Q: What is the starting design, and how does it sit on its target, a Roadblock/LAMTOR2 domain-containing protein from the TACK group?

The target sequence: MSKVTVTRKKLEELLEDLEKRSDITASALVTRDGLVMASALPKDVDEDAISAMAGMMLGLGNRVGTVLKRGSVEQVIINGRDGFAILTDCGQAVLIALAPSEAKLGILLYEMKETANMVKNMFR

The starting minibinder, 88 residues long: MSEIEKQISALIKKVKEIKEKYEKEIVETGDEELYEALLEEVEEKAEEYLSPEHKGTSSYKFGEELALILADKLGEELLERAKKKKKQ

Structure prediction before any mutation:
Amino acid sequence: MSKVTVTRKKLEELLEDLEKRSDITASALVTRDGLVMASALPKDVDEDAISAMAGMMLGLGNRVGTVLKRGSVEQVIINGRDGFAILTDCGQAVLIALAPSEAKLGILLYEMKETANMVKNMFR
Amino acid sequence: MSEIEKQISALIKKVKEIKEKYEKEIVETGDEELYEALLEEVEEKAEEYLSPEHKGTSSYKFGEELALILADKLGEELLERAKKKKKQ
């Protein structure tokens, strides 16, 4: 197993641990161009649909934040009827997670930020 | 967008092209040497695309690793498709 494969598997473990310690039910690390680097997704989640939209959503959030003088985007929150989708800036990548409506948003945002920092630290 | 960020974006697009270059043969054969060749080509392009003046920065290191991790995931998916095809 090559060094890069070990690193990718560690990223998948990190996502799995996030899901185990929180109300997050699906998560992925995607490039800003919408390609999946690592994921911990249940079988009923469309990986391609998530990845295709993640980079575009964060980019639009960044543009909105800049226009509205809120600074660079850190997180985009979609609060839908059937739950949350949260995108968190992860440097050159985007961390995305799904959670049910019952999840406490503040805890979700905290866990996402912590996980994004862990990801960034793996490459320092 | 900074220069290094543009270089990383271009490199990621190149990774997609390289994956497409190897896709048919890897899926038809399941040859792990072709998977390794795919990774080697991505590594070479990372050196070409990311300017040496940025070496040692966290952005350079992150971009290089991101490209390789993406290539590894895409290549593994091709090998998995090859395994499913042979079981048909």

A: It has no reliable predicted placement on the target. All the structures and outcomes here come from computation, not measurement.

Q: If built, would a variant with D to N at position 72, in binder helix 3, outbind this parent?

A: Probably not; it is predicted to fall short, so aspartate stays. The replacement removes a negative charge, but neither design docks convincingly, so contacts cannot explain the loss.

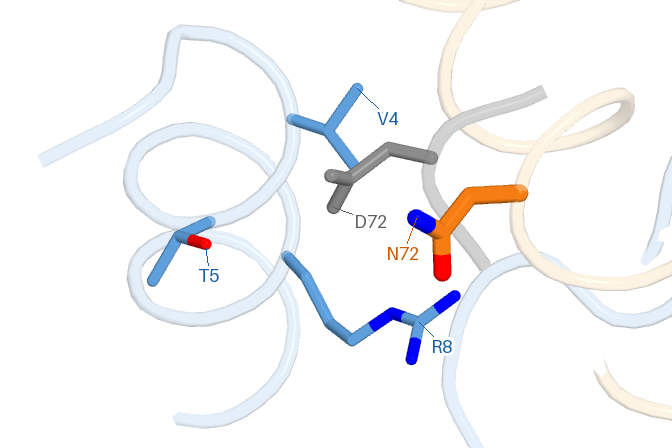
D to N at position 72, with the old side chain gray, the new one orange, and target V4, T5 and R8 blue. The close-ups each come from a single predicted structure, whose polar contacts are dashed; a bond that most other predictions lack is treated as absent in the text.

Q: What happens to affinity with L to V at position 70, in the same helix?

A: Predicted affinity rises sharply, and this variant becomes the parent. The binder now takes a definite position, with valine against target L35. Both side chains are hydrophobic, so the smaller one may simply fit where leucine cannot.

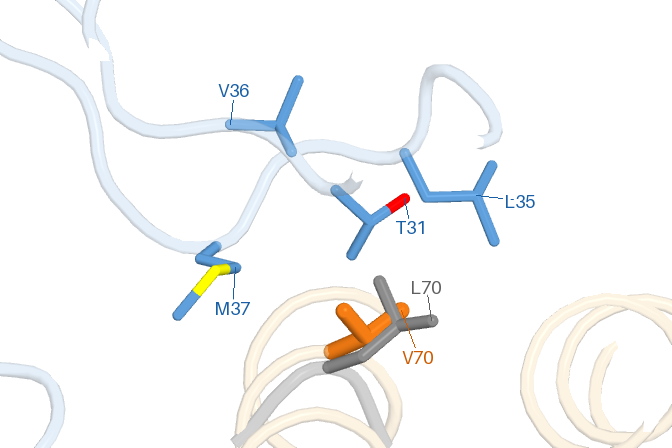
L to V at position 70, with target T31, L35, V36 and M37.

Q: Is E to D at position 76, further along helix 3, beneficial?

A: No, it is predicted to be inconsequential, and glutamate stays. Glutamate forms salt bridges with target R8 and K9, while the shorter aspartate reaches only R8. The bridge to K9 seems dispensable.

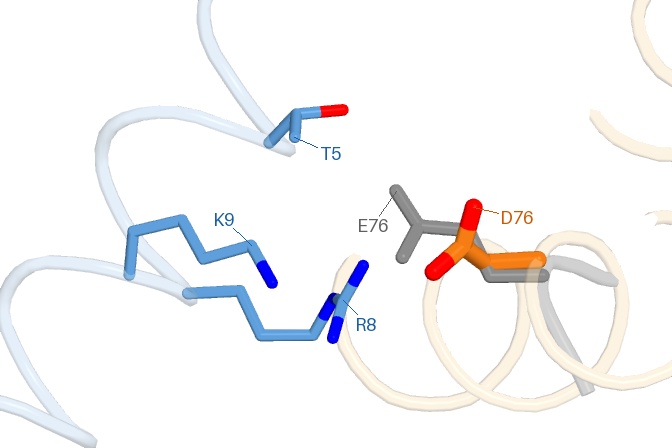
E to D at position 76, with target T5, R8 and K9.

Q: How does E to D at position 5, in helix 1, rate?

A: Neutral, by prediction, so it is not kept. Glutamate only grazes target R32 and Q92. Aspartate rests against Q92 and hydrogen-bonds to it, perhaps gaining little over bonding to water.

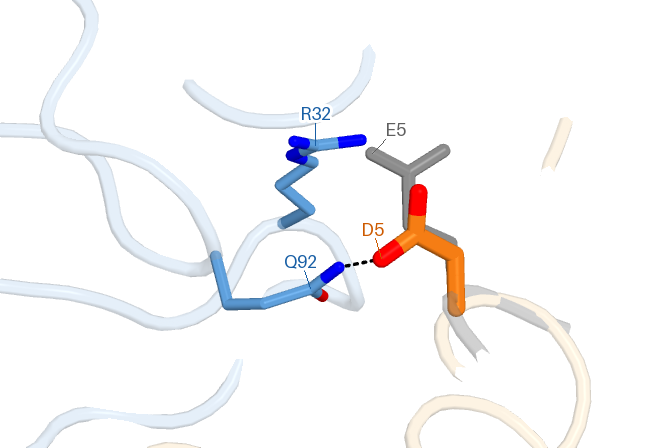
E to D at position 5, with target R32 and Q92.

Q: Would D to S at position 72 beat the parent?

A: Probably not; it is predicted to fall far short and is dropped. Aspartate lies against target V4 and T5, hydrogen-bonds to T5 and forms a salt bridge with R8. Serine keeps V4 and hydrogen-bonds to R8, but loses T5 and the charge pairing. New contacts from binder L66 to target T31 and binder I69 to target T7 apparently cannot compensate.

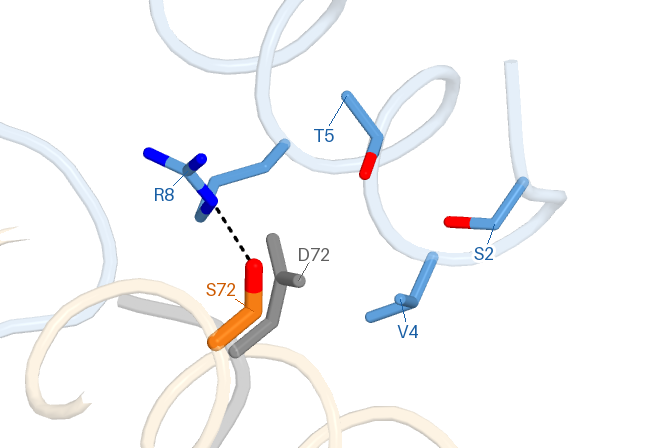
D to S at position 72, with target V4, T5 and R8.

Q: What does L to N at position 68, in helix 3, do to affinity?

A: Computed affinity holds steady, and leucine stays. Either side chain merely brushes target V4, which may be why a polar one is tolerated. Binder I12 also loses contact with target D33, at no evident cost.

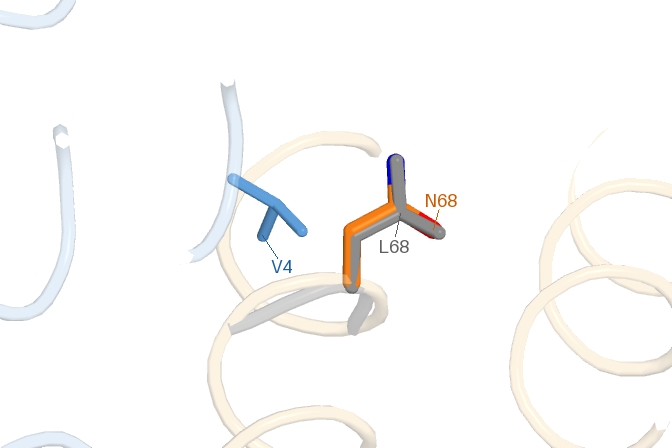
L to N at position 68, with target V4.

Q: Can I to R at position 69, next door, be regarded as beneficial?

A: No, it is predicted to be highly detrimental and is discarded. Isoleucine nestles among target V4, R8, L11, M37 and F123, whereas the arginine variant has no dependable placement. A long, positive side chain probably suits neither this largely hydrophobic patch nor the target's R8.

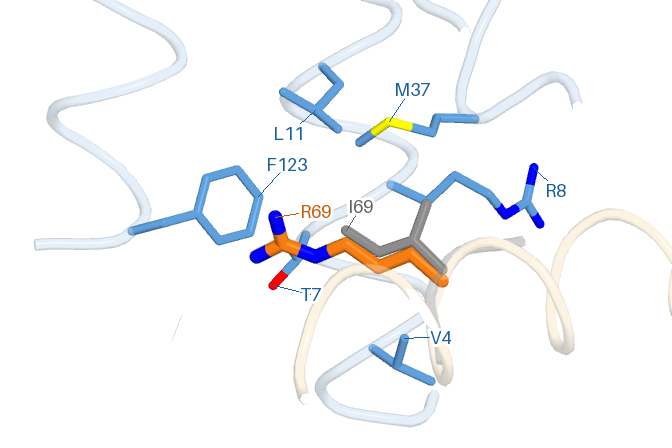
I to R at position 69, overlaid on the parent's pose, with target V4, R8, L11, M37 and F123.

Q: How would you rate I to Q at position 69?

A: Very harmful, the predictions say, so isoleucine remains. Glutamine is uncharged, yet this variant also fails to settle on the target. That suggests the patch around target L11, M37 and F123 needs a hydrophobic partner, and avoiding charge is not enough.

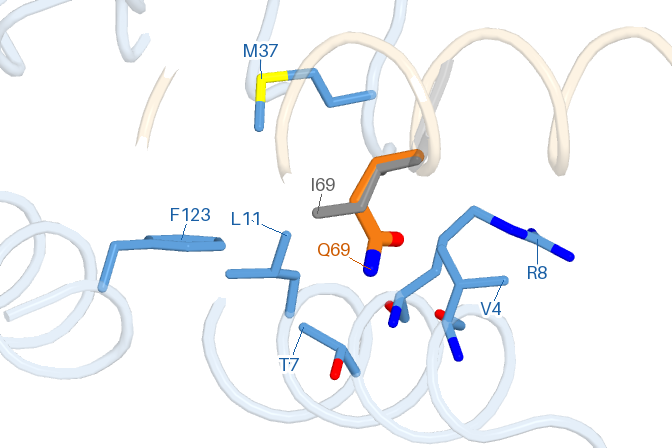
I to Q at position 69, overlaid on the parent's pose, with target V4, R8, L11, M37 and F123.

Q: Would a variant with L to M at position 66, in helix 3, bind better than the parent?

A: Most likely, yes, as modelled, and it becomes the parent. Methionine keeps leucine's contacts with target M37 and Q92 and adds T31. Its flexible, unbranched chain may follow this surface more closely while staying hydrophobic.

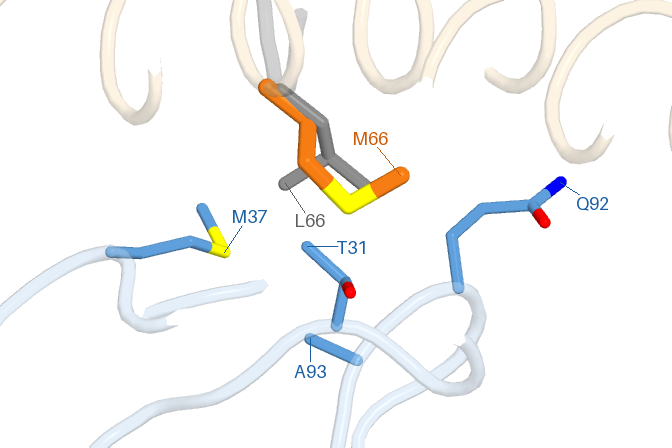
L to M at position 66, with target T31, M37, Q92 and A93.

Q: How does affinity respond to D to E at position 72?

A: Predicted affinity falls steeply, so aspartate stays. Glutamate retains the hydrogen bond to target T5 and the salt bridge to R8, but leans on R8 instead of V4 and T5. Elsewhere, binder M66 loses target Q92, binder I69 loses target L11, binder F62 trades target G91 for M37 and A93, and binder E65 pairs with target K3. One extra carbon seems to shift the interface, even with the charge preserved.

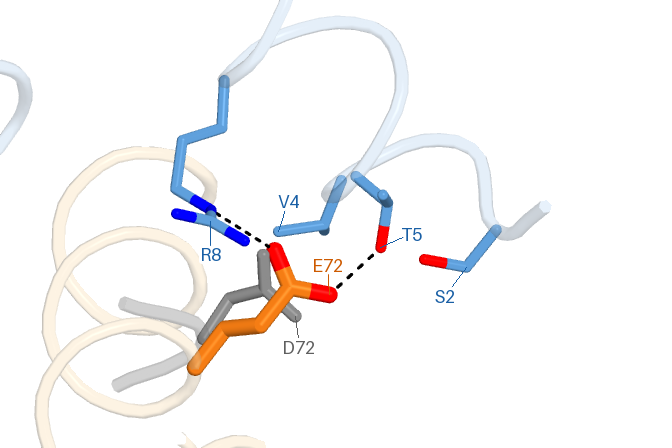
D to E at position 72, with target V4, T5 and R8.

Q: Does D to T at position 72 help engage the target?

A: No, it is computed to be strongly detrimental and is set aside. Threonine, neutral and branched, only skims target V4 and R8, without aspartate's hydrogen bond or salt bridge. Binder I69 swaps target L11 for T7, while binder F62 and K73 lose target G91 and R8, respectively. The site appears to need both aspartate's charge and its length.

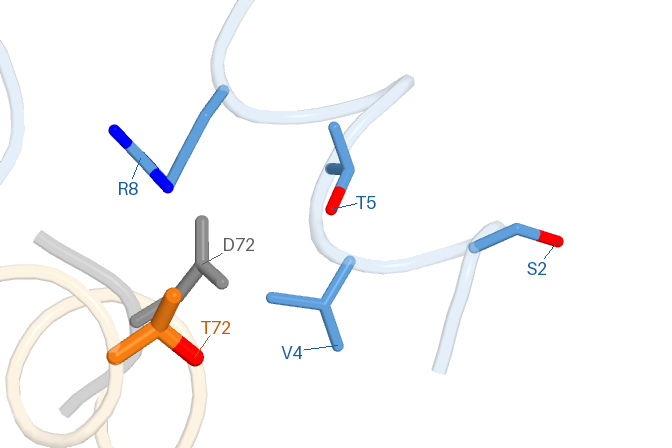
D to T at position 72, with target V4, T5 and R8.

Q: What is the verdict on V to I at position 70?

A: Harmful, by prediction, so valine stays. In this parent valine touches target L35 and M37, and isoleucine adds T31 and V36. More contact need not mean a better fit: since leucine also fares worse than valine, room here is probably limited.

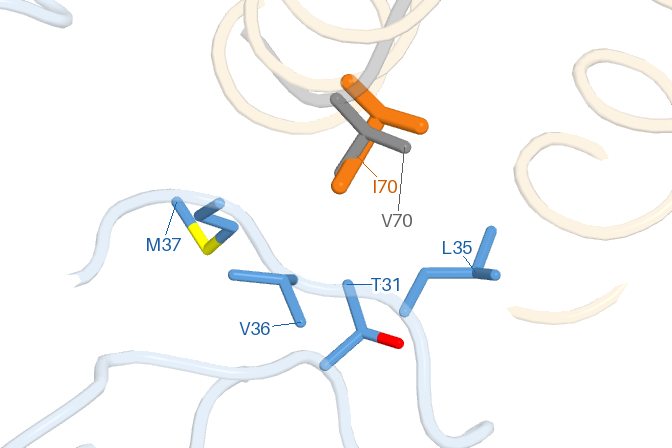
V to I at position 70, with target T31, L35, V36 and M37.

Q: Would K to V at position 61, early in helix 3, outdo the parent?

A: Probably not; they are predicted to be even, and lysine stays. Valine keeps the contact with target F123 but cannot make lysine's hydrogen bond to the backbone of target R124, which suggests that bond contributes little.

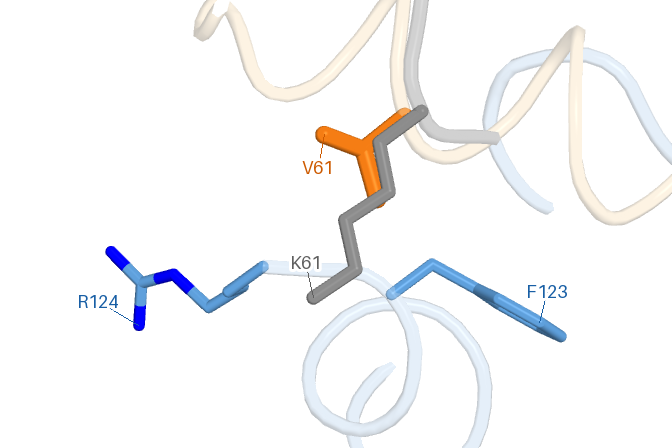
K to V at position 61, with target F123 and R124.

Q: What happens to affinity when K to E at position 73 is introduced into helix 3?

A: Modelled affinity drops a long way, so lysine is retained. Lysine lies against target R8 and V36 and forms a salt bridge with E47. Glutamate keeps V36 but puts a negative charge beside E47, probably turning attraction into repulsion. Added contacts from binder I69 and D72 to target T7 and R8, respectively, do not rescue it.

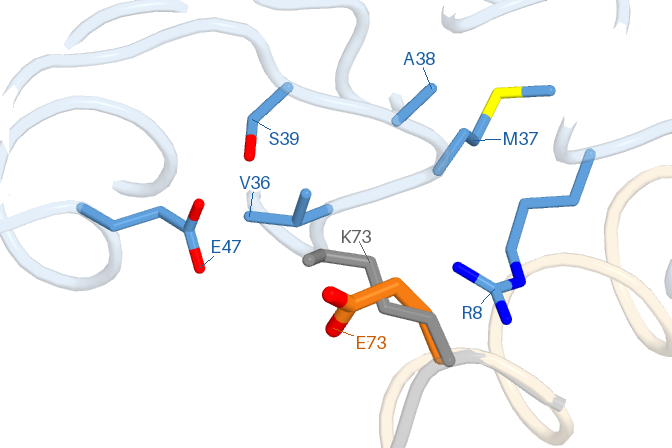
K to E at position 73, with target R8, V36, M37 and E47.

Q: Is S to K at position 9, in helix 1, an advantage?

A: No, it is expected to make little difference and is not adopted. Serine hydrogen-bonds to target D33, while lysine rests against that loop residue. Despite the opposite charges, no salt bridge appears, so one modest contact seems to replace another.

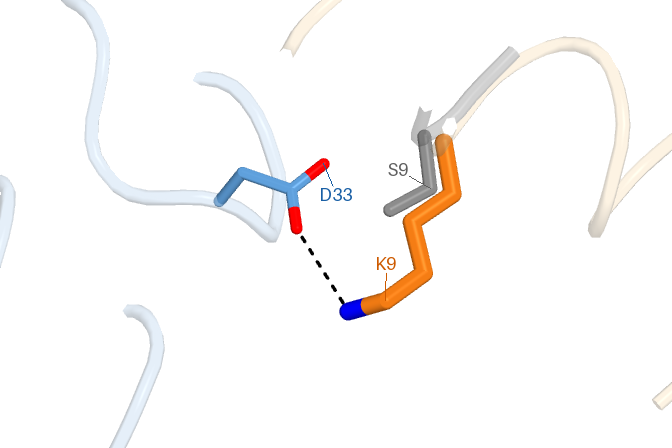
S to K at position 9, with target D33.

Q: How does F to R at position 62, in helix 3, rate?

A: Harmful, as computed, so phenylalanine stays. Its ring lies across target G91, Q92 and F123, and arginine keeps only F123. Binder K61 also loses target F123 and R124, and binder M66 loses target T31. New salt bridges, from binder K13 to target D33 and binder E76 to target K9, seem not to repay the lost packing.

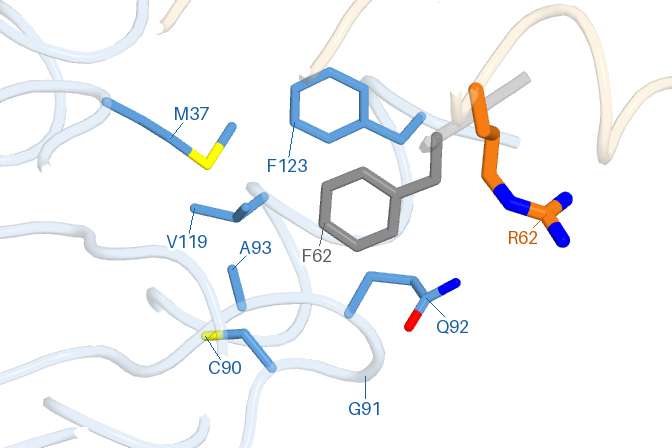
F to R at position 62, with target G91, Q92, A93 and F123.

Q: If built, would E to G at position 77, in helix 3, beat the parent?

A: Probably not; the prediction is a tie, and glutamate stays. Glutamate sits near the like charge of target E47, while glycine makes no lasting contact. Any relief from repulsion may be offset by glycine's tendency to loosen helices.

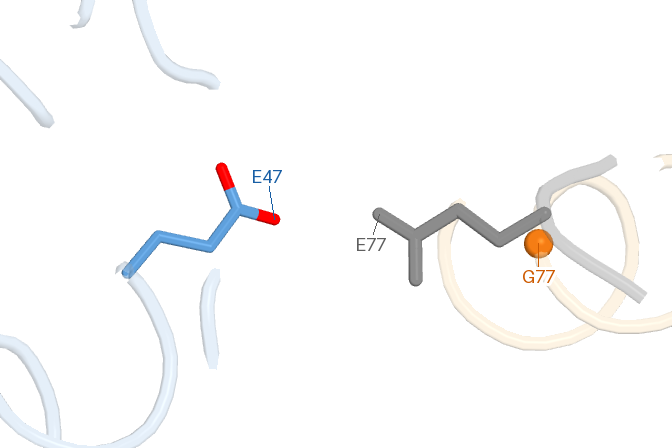
E to G at position 77, with target E47.

Q: Where does affinity go with I to N at position 12, in helix 1?

A: It is predicted to hold steady, and isoleucine stays. Isoleucine touches target T31, D33 and L35, while asparagine keeps only D33 and hydrogen-bonds to it. Binder M66 gains target A93, and binder L68 loses target V4. The gains and losses plausibly cancel.

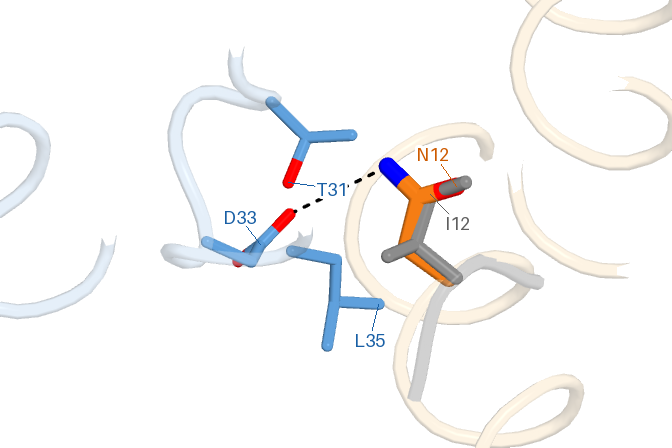
I to N at position 12, with target T31, D33 and L35.

Q: Can S to T at position 59, early in helix 3, be counted as beneficial?

A: Yes, it is predicted to be beneficial, and it is kept. Serine hardly reaches target Q92, whereas threonine, with its extra methyl group, sits against it. Binder E5 also gains a salt bridge with target R32, and binder F62 gains target A93, so part of the benefit may be indirect.

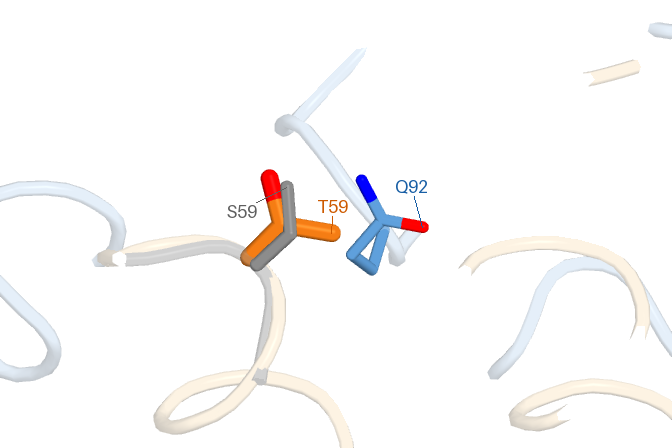
S to T at position 59, with target Q92.

Q: Which design is best overall?

A: The one combining L to V at position 70, L to M at position 66 and S to T at position 59. It is predicted to bind far better than the start, with a confidently modelled interface.

Its sequence: MSEIEKQISALIKKVKEIKEKYEKEIVETGDEELYEALLEEVEEKAEEYLSPEHKGTSTYKFGEEMALIVADKLGEELLERAKKKKKQ

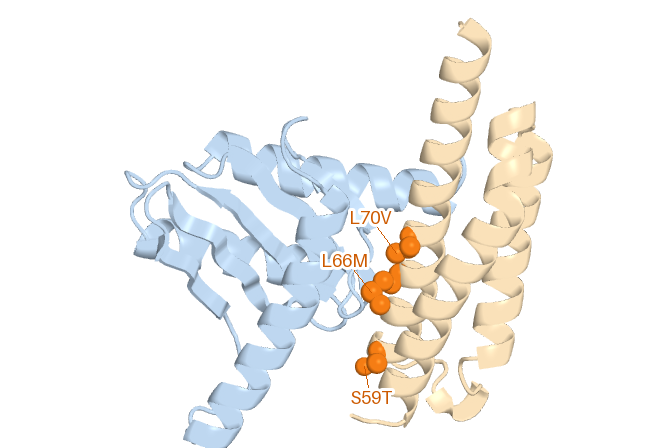
The final complex, with the target pale blue, the binder pale orange and the side chains changed from the start as orange spheres.

Q: What does this target want from a binder?

A: The predictions favor an interface carried by binder helix 3, with a hydrophobic center over target L11, L35, M37 and F123. On the binder, that means isoleucine at 69, compact valine at 70, flexible methionine at 66 and an aromatic ring at 62, with threonine at 59 meeting target Q92. They also favor two matched charges: binder D72 facing target T5 and R8, and binder K73 facing target E47.

They disfavor polar side chains at binder position 69, extra bulk at 70, arginine at 62, a negative charge at 73, and neutral or longer substitutes at 72. Binder positions 5, 9, 12, 61, 68, 76 and 77 look more forgiving, though each rests on a single replacement.